Nanobody variants against an actinomycete VOC domain protein

The surface this nanobody covers, on a VOC domain-containing protein from Actinomycetes, is a stretch of strands rich in aromatic side chains, with a few charged groups among them. Loops border it, offering small hydrophobic patches and exposed backbone.

Target sequence: MSETTNTVNYFEIGTPDPEAARAFYGEVFGWEFGPAGPAGYGTVNQGAGGLWDTSGIGAGAWAVFYVEVTDIQASVDAALSHGAQTVLPLVDNGVILFTHLADPAGNRFGIWQRKSAD

Starting nanobody: QVQLVESGGALVQPGGSLRLSCAASGFTSSYSIMRWYRQAPGKEREWVAGILLGEGGTKYEDSVKGRFTISRDDARNTVYLQMNSLKPEDTAVYYCAKVEIYFREPDKEYWGQGTQVTVSS

The predicted pose of the binder on its target:
């Protein structure tokens, strides 16, 4: 393993107004934004994070971090045993596994795992 | 192979109701956005309603709010659009679309063939 695991290496901003968010973070910090796809999801700073237009799905605004792990089910089980709650059940999107949890205080965050090559 | 198949389009009188179905097959992800769009002759395709599978959030275009309801049957991998109080301006081909959400990858969007809804006296 050349990379550490159980570390934050991605973030996501959800917003009902992605144009305003791009203007804000672009003006304040000089962030760059990739084009949004059909889901309204685009890259931030060449893939350091994502910006998701939540206006079309009835969701609000958020800023969440993602922790990369090597065994996502084990990490979810451990989090739940320490008082976390599931917000988004485990997703296999064909490329990665990911989920959202709330910590005991109710803060939403993500966990993700790379899928092994065959 | 992935596929979306709409059904339920028909000719109805103003004030009537219809239920459209969008059956999905060949998809592996449980986290996606299902949307209904419509396109009237000579007009741009417009979004009508959406549902976030996995979390359940729904959203409607203002002109259909209170009249149309999007819902799902996960066991059948089917999304519905219940259309009540139909008006002549609701006449259009209705399309179902599914957007697969990929972390750090471009989203993929899939479309059905469309189903014709005609509201006429």
């Amino acid at each position: 393993m050349s990379e550490t695991t159980n570390t934050v290496n991605y973030f996501e901003i959800g917003t009902p107004d992605p144009e305003a968010a791009r203007a804000f973070y672009g003006e304040v910090f000089g962030w760059e934004f990739g084009p949004a796809g059909p889901a309204g999801y685009g890259t931030v700073n060449q893939g350091a994070g994502g910006l998701w237009d939540t206006s079309g799905i009835g969701a609000g605004a958020w800023a969440v971090f993602y922790v990369e792990v090597t065994d996502i089910q084990a990490s979810v089980d451990a989090a739940l045993s320490h008082g976390a709650q599931t917000v988004l059940p485990l997703v296999d999107n064909g490329v990665i596994l990911f989920t959202h949890l709330a910590d005991p205080a109710g803060n939403r965050f993500g966990i993700w795992q790379r899928k092994s090559a065959d | 192979q992935v596929q979306l198949v709409e059904s339920g389009g028909a000719l109805v009188q103003p004030g009537g109701s219809l239920r459209l179905s969008c059956a999905a097959s060949g998809f592996t992800s449980s986290y996606s956005i299902m949307r209904w769009y419509r396109q009237a002759p000579g007009k741009e395709r417009e979004w009508v309603a959406g549902i976030l599978l996995g979390e359940g959030g729904t959203k409607y275009e203002d002109s259909v709010k209170g009249r149309f309801t999007i819902s799902r049957d996960d066991a059948r991998n089917t999304v519905y659009l219940q259309m009540n109080s139909l008006k002549p301006e609701d006449t259009a081909v209705y399309y179902c679309a599914k957007v697969e959400i990929y972390f750090r990858e471009p989203d993929k969007e899939y479309w059905g063939q469309g189903t014709q809804v005609t509201v006429s006296s």

Every structure and every effect on binding here is computed rather than measured. Residues are numbered sequentially along each chain, with no antibody numbering scheme. Each design is made from, and compared with, the best one so far, called the baseline.

1. Binder L52, in CDR2, rests against target W52 and I57. Gain, loss or no change from L52->R? Prediction: Loss. No reliable pose emerges, so there are no new contacts to inspect. A charged side chain probably suits this hydrophobic patch poorly.

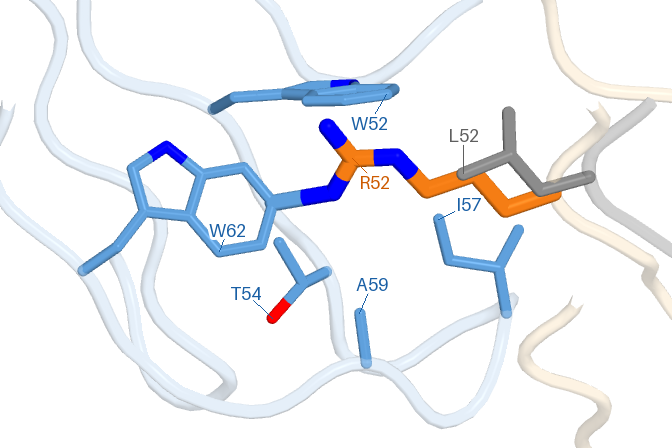
L52->R beside target W52, I57 and W62, with the old side chain gray, the new one orange and target residues blue. Throughout, dashed lines are the polar contacts of just the one model drawn; the text follows the consensus of the predictions, so the two can differ.

2. Binder G50, also in CDR2, only grazes target G56. How would you describe the impact of G50->H on binding? Prediction: Negative, most likely. The nanobody cannot be placed with confidence. One possibility is that a ring does not fit where glycine sits beside the target loop.

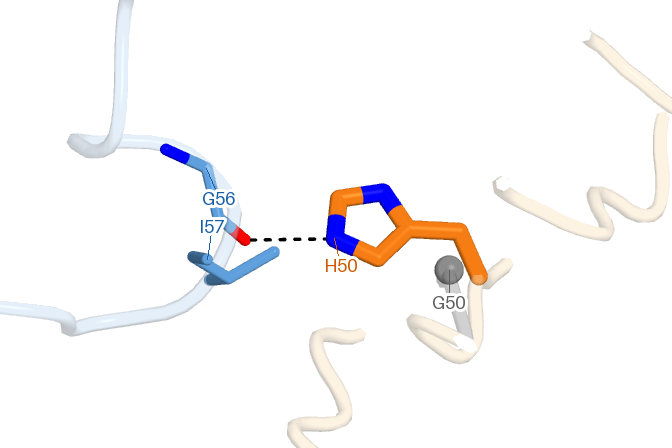
G50->H with target G56 and I57.

3. In CDR3, binder F103 lies against target Y10, Y66, I96 and W112. How is binding affected by F103->R? Prediction: Positively, and by a lot. The arginine forms a salt bridge with target E12, hydrogen-bonds to Y66 and lies along Y41 and F98. Elsewhere, binder S29 and the backbone of Y102 gain contacts with target N93. Arginine seems to suit both sides of this site's chemistry: its long, flat-tipped side chain fits among rings, while its charge pairs with an acid that phenylalanine cannot satisfy. This design becomes the baseline.

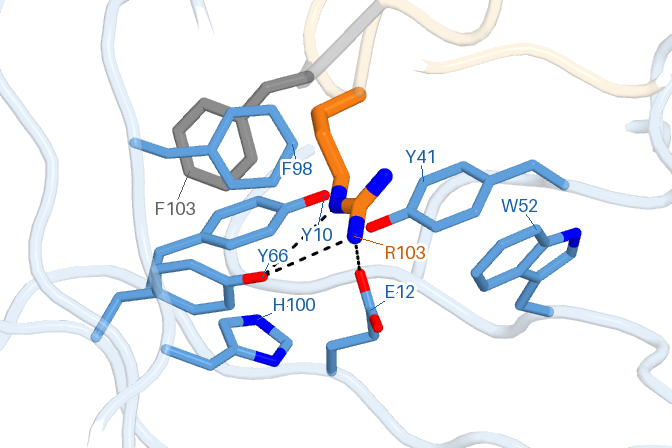
F103->R among target Y10, E12, Y41, Y66 and F98.

4. Next door, binder R104 touches target Y10 and W112. Is R104->W a gain, a loss or neither? Prediction: A loss. Tryptophan keeps both partners and adds target I96, so the contacts do not explain the result. More hydrophobic contact does not guarantee a better design.

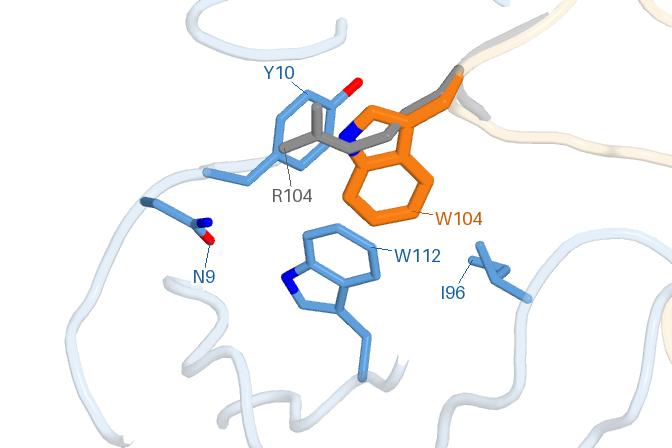
R104->W with target N9, Y10, I96 and W112.

5. Binder Y31, in CDR1, sits among target W52, L88, V91 and F98. What impact does Y31->W have on binding? Prediction: Negligible, most likely. Tryptophan meets the same residues, which suggests that this hydrophobic patch accepts either aromatic side chain. The baseline keeps tyrosine.

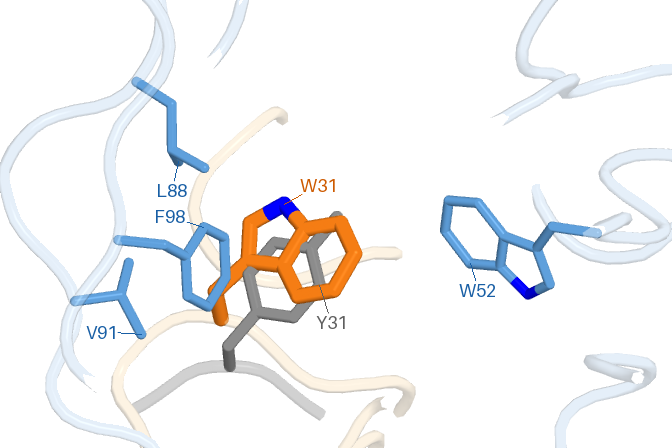
Y31->W among target W52, L88, V91 and F98.

6. Binder E109, late in CDR3, leans on target P38. How does binding respond to E109->Y? Prediction: Negatively. Tyrosine still touches that proline, and binder F27 gains contact with target D92, N93 and G94. Binder R103 loses its packing against target E12, but that also happens without penalty in design 5, so the cause is unclear.

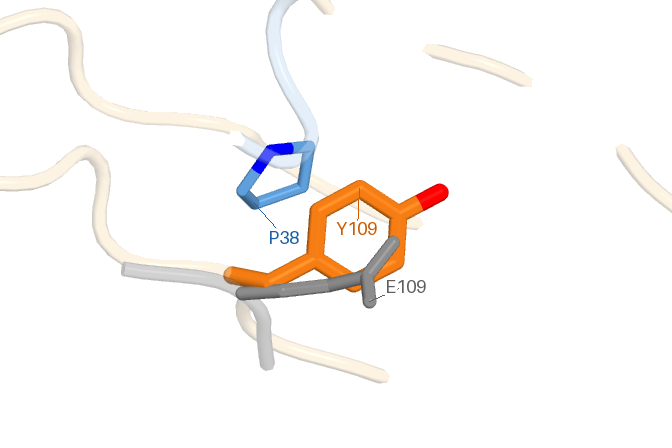
E109->Y beside target P38.

7. Binder G57, in CDR2, just brushes target I57. Gain, loss or no change from G57->F? Prediction: Gain. The ring settles against target I57 and A59. Covering this hydrophobic part of the loop plausibly outweighs the loss of a backbone hydrogen bond between binder T58 and target I57. The edit joins the baseline.

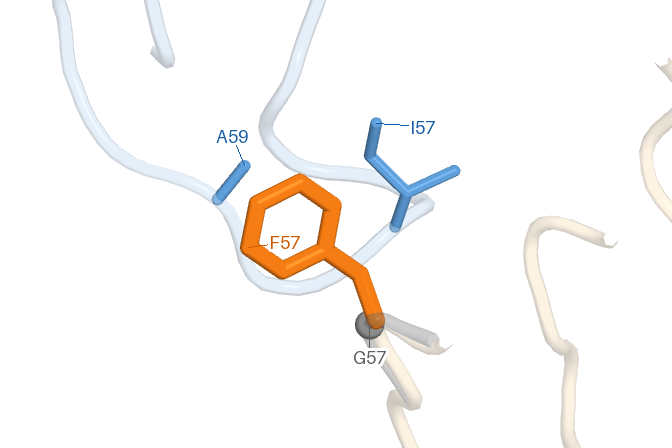
G57->F with target I57 and A59.

8. Binder E55 touches target L88 and forms a salt bridge with R108. Binder K59 lies along target G56, I57 and G58 and hydrogen-bonds to the backbone of S55. How would you describe the impact of E55->S/K59->R? Prediction: Strongly negative, most likely. The serine makes no lasting contact, while the arginine keeps the hydrogen bond but packs only against target G56. The missing salt bridge is a reasonable suspect, though neither edit is tested alone.

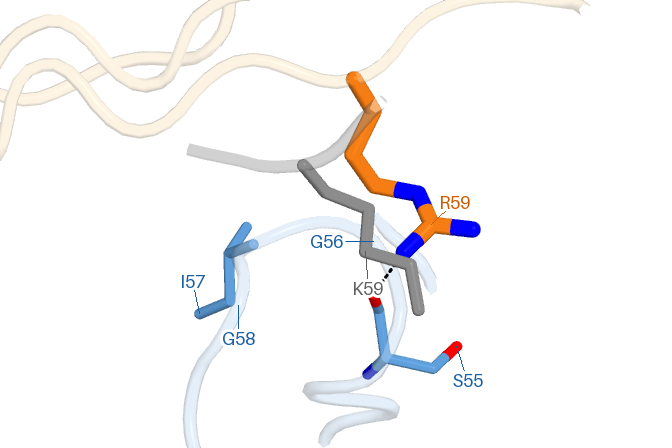
K59->R with target S55, G56, I57 and G58.

9. Binder E105, in CDR3, rests on target V95. How is binding affected by E105->H? Prediction: It isn't, really. Histidine hardly reaches that valine, and binder R104 trades its contact with target W112 for a hydrogen bond to the backbone of G47. The glutamate's packing appears to matter little, and the baseline stands.

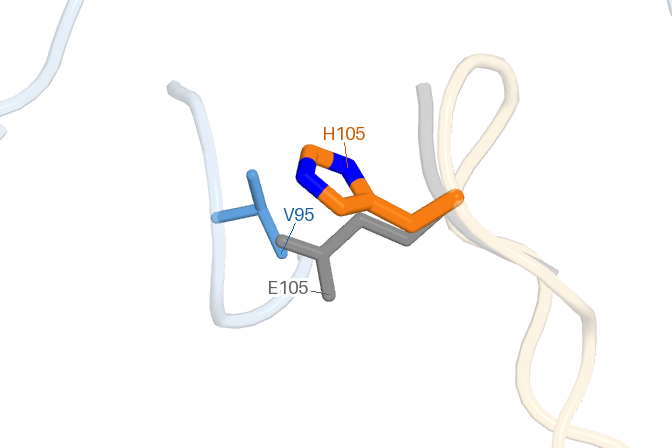
E105->H beside target V95.

10. Binder R103 pairs with target E12, hydrogen-bonds to Y66 and touches Y41 and F98. Does R103->T bring a gain, a loss or no change? Prediction: A loss. Threonine retains only the contact with target Y41. It is presumably too short to reach the polar partners, and it has no charge to offer the acid.

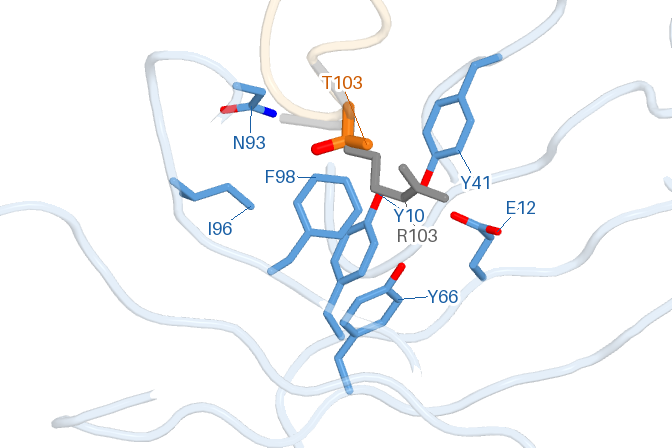
R103->T among target E12, Y41, Y66 and F98.

11. Binder Y102 lies against target N93 and V95, with its backbone hydrogen-bonded to N93, and binder E105 touches the same valine. What is the impact of Y102->F/E105->D? Prediction: Positive, most likely. Phenylalanine keeps the packing without the hydrogen bond, and aspartate only skims target V95. Binder F27 gains the target loop from D92 to G94, while binder R104 no longer sits near the like charge of target R114. Either shift could help, and the credit cannot be divided between the edits. Both enter the baseline.

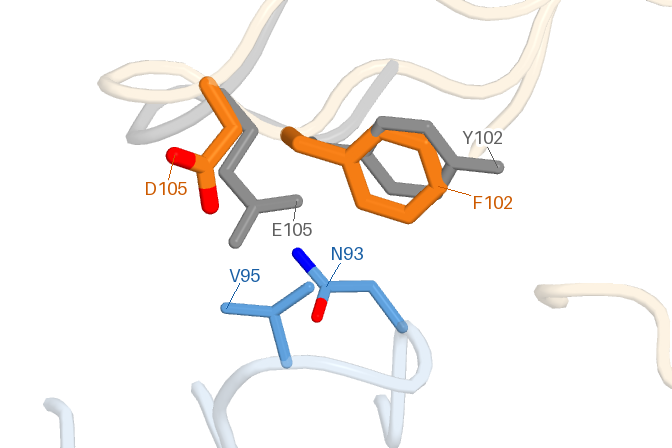
Y102->F/E105->D with target N93 and V95.

12. Binder S29, in CDR1, touches target N93, and binder F57 now covers target I57, A59 and W62. How does binding fare with S29->K/F57->I? Prediction: Much worse. The modelled complex is too uncertain to read contacts from. Lysine may crowd one loop, or isoleucine may fit the other less well than a ring, but this pair cannot tell us which.

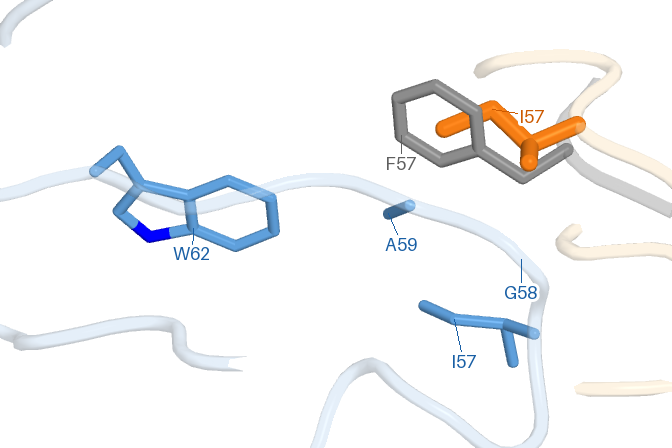
F57->I with target I57, G58, A59 and W62.

13. Binder D107, in CDR3, lies along target G37, P38 and A39 and hydrogen-bonds to the backbone of A39. Gain, loss or no change from D107->T? Prediction: A large loss. Threonine makes only glancing contact with target P38, and binder F102 moves from target N93 and V95 to Y41 and F98. Aspartate is a good acceptor for a backbone NH, and that bond may hold CDR3 in position.

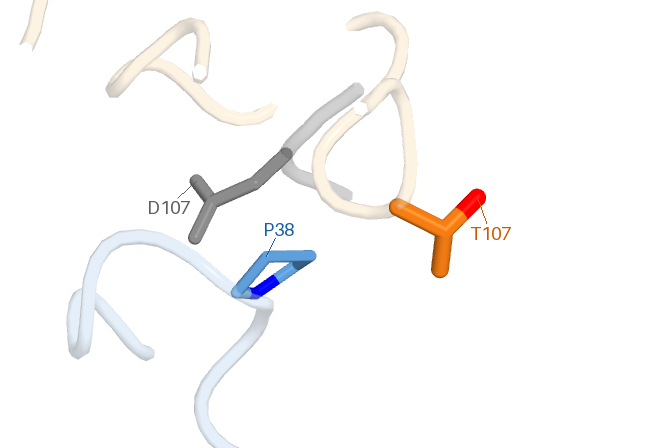
D107->T beside target P38, with the old binder laid onto the new pose.

14. Binder F27 contacts target D92, N93 and G94, while binder F57 contacts target I57, A59 and W62. How would you describe the impact of F27->N/F57->Y? Prediction: Negligible, most likely. Asparagine finds no regular partner, and tyrosine keeps target I57 and A59. Unless the effects cancel, the ring at binder position 27 is dispensable and either ring serves at 57. Neither edit is carried forward.

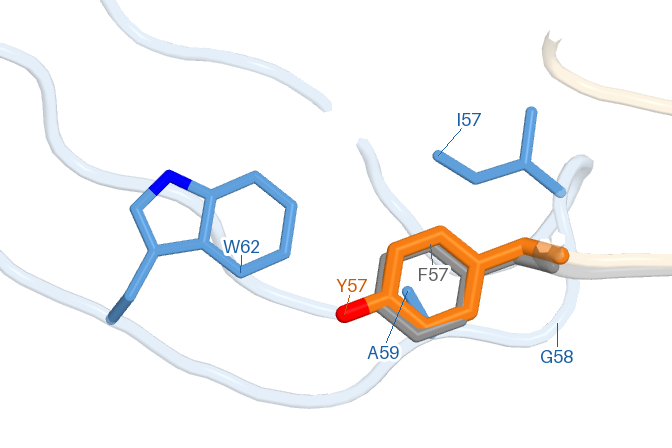
F57->Y with target I57, G58, A59 and W62.

15. Binder R35 hydrogen-bonds to the backbone of target P38. How is binding affected by R35->V? Prediction: Negatively, and severely. Valine loses touch with the target, and binder R104 again lies near the like charge of target R114. The likely main cost is the hydrogen bond, which a short, nonpolar side chain cannot donate.

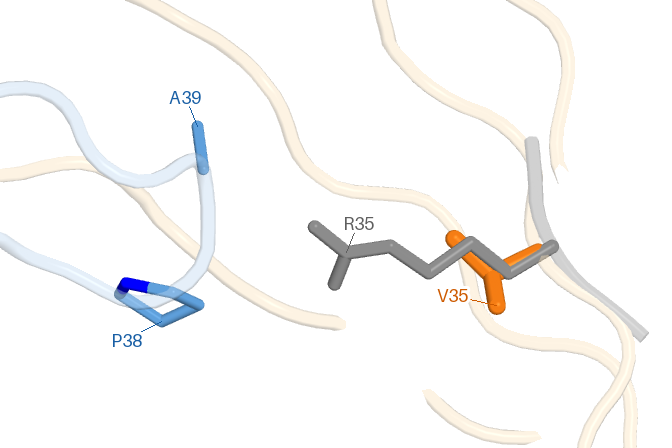
R35->V with target P38 and A39.

16. Binder T58, in CDR2, makes only faint contact with target I57 and G58. Is T58->I a gain, a loss or neither? Prediction: Neither. Isoleucine likewise just grazes target I57, so this side chain probably contributes little to the interface. Threonine stays.

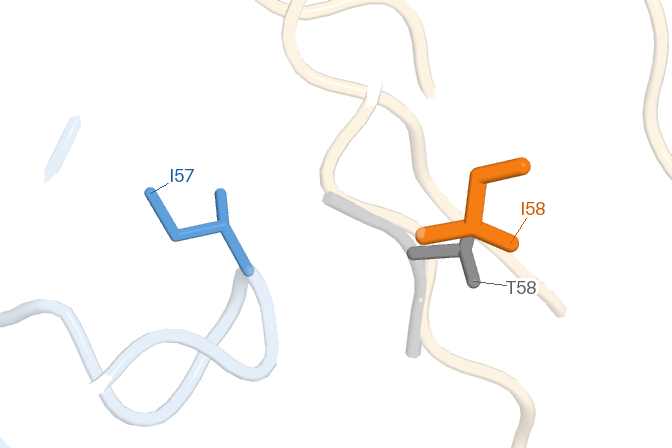
T58->I beside target I57.

17. Binder R104 now rests on target Y10 and hydrogen-bonds to the backbones of N9 and G47. What impact does R104->G have? Prediction: Negative, most likely. Glycine holds no stable contact, and binder I101 and F102 lose some packing too. Since tryptophan also falls short here, arginine's combination of reach and hydrogen-bond donors may matter more than bulk alone.

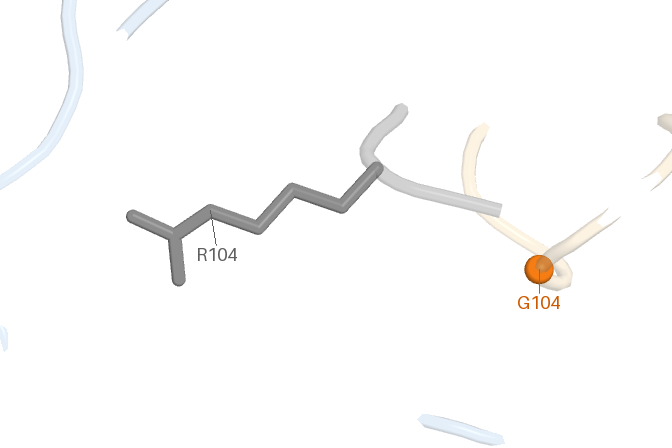
R104->G with the old binder laid onto the new pose and no target residue near enough to draw.

18. Binder R103 still engages target E12 and Y66, amid Y10, Y41 and F98. How does binding respond to R103->T now that the baseline carries F102 and D105? Prediction: Very negatively. Threonine merely brushes target N93 and V95, binder F102 shifts onto target Y41 and F98, and binder I101 loses target A39 and Y41. This rearrangement may explain why the same edit costs more here than in design 10.

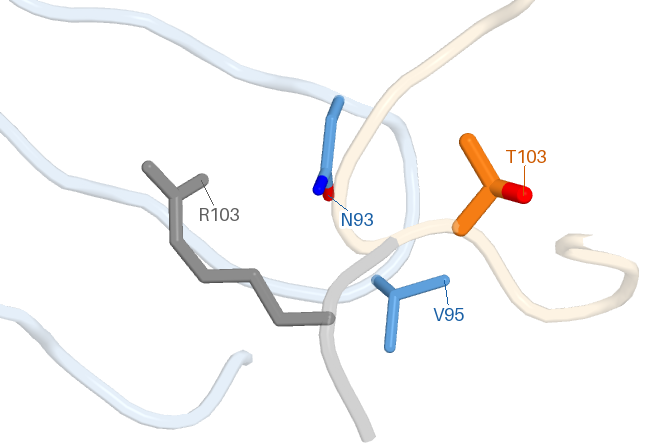
R103->T with target N93 and V95, the old binder laid onto the new pose.

The best design overall is design 11, which carries G57->F/Y102->F/F103->R/E105->D. It is predicted to bind far better than the start, and its interface is modelled with confidence.

Its sequence: QVQLVESGGALVQPGGSLRLSCAASGFTSSYSIMRWYRQAPGKEREWVAGILLGEGFTKYEDSVKGRFTISRDDARNTVYLQMNSLKPEDTAVYYCAKVEIFRRDPDKEYWGQGTQVTVSS

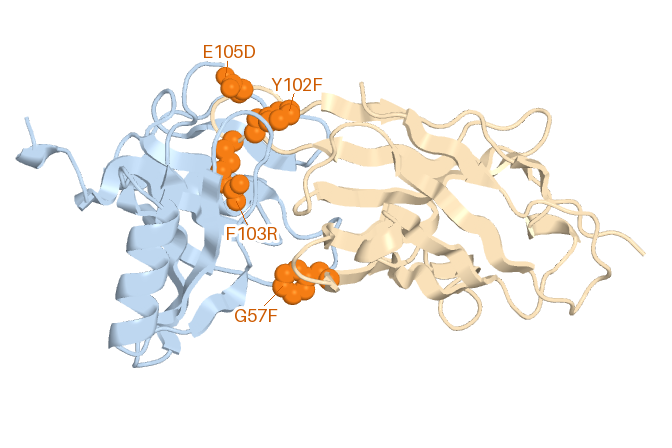
The whole final complex, with the target pale blue, the binder pale orange and side chains that differ from the start as orange spheres.

So what does this target want from a binder? The predictions favor, above all, arginine at binder position 103, reaching through aromatic residues to target E12 and Y66. They also favor polar side chains that grip exposed backbone: binder R35 and D107 at target P38 and A39, and binder R104 at target N9 and G47.

On the hydrophobic patches, they favor leucine at binder position 52 and a ring at 57, and accept tyrosine or tryptophan at 31. Binder F102 and D105 are favored as a pair, as is keeping E55 with K59. Binder positions 58 and 105, and perhaps 27, appear to allow some variation.

The predictions argue against arginine at binder position 52, histidine in place of G50, and short replacements for R35, R103 or R104. They also disfavor threonine at 107, the pair S29->K/F57->I, and the aromatic replacements tried for binder R104 and E109, even though those rings keep their contacts with the target.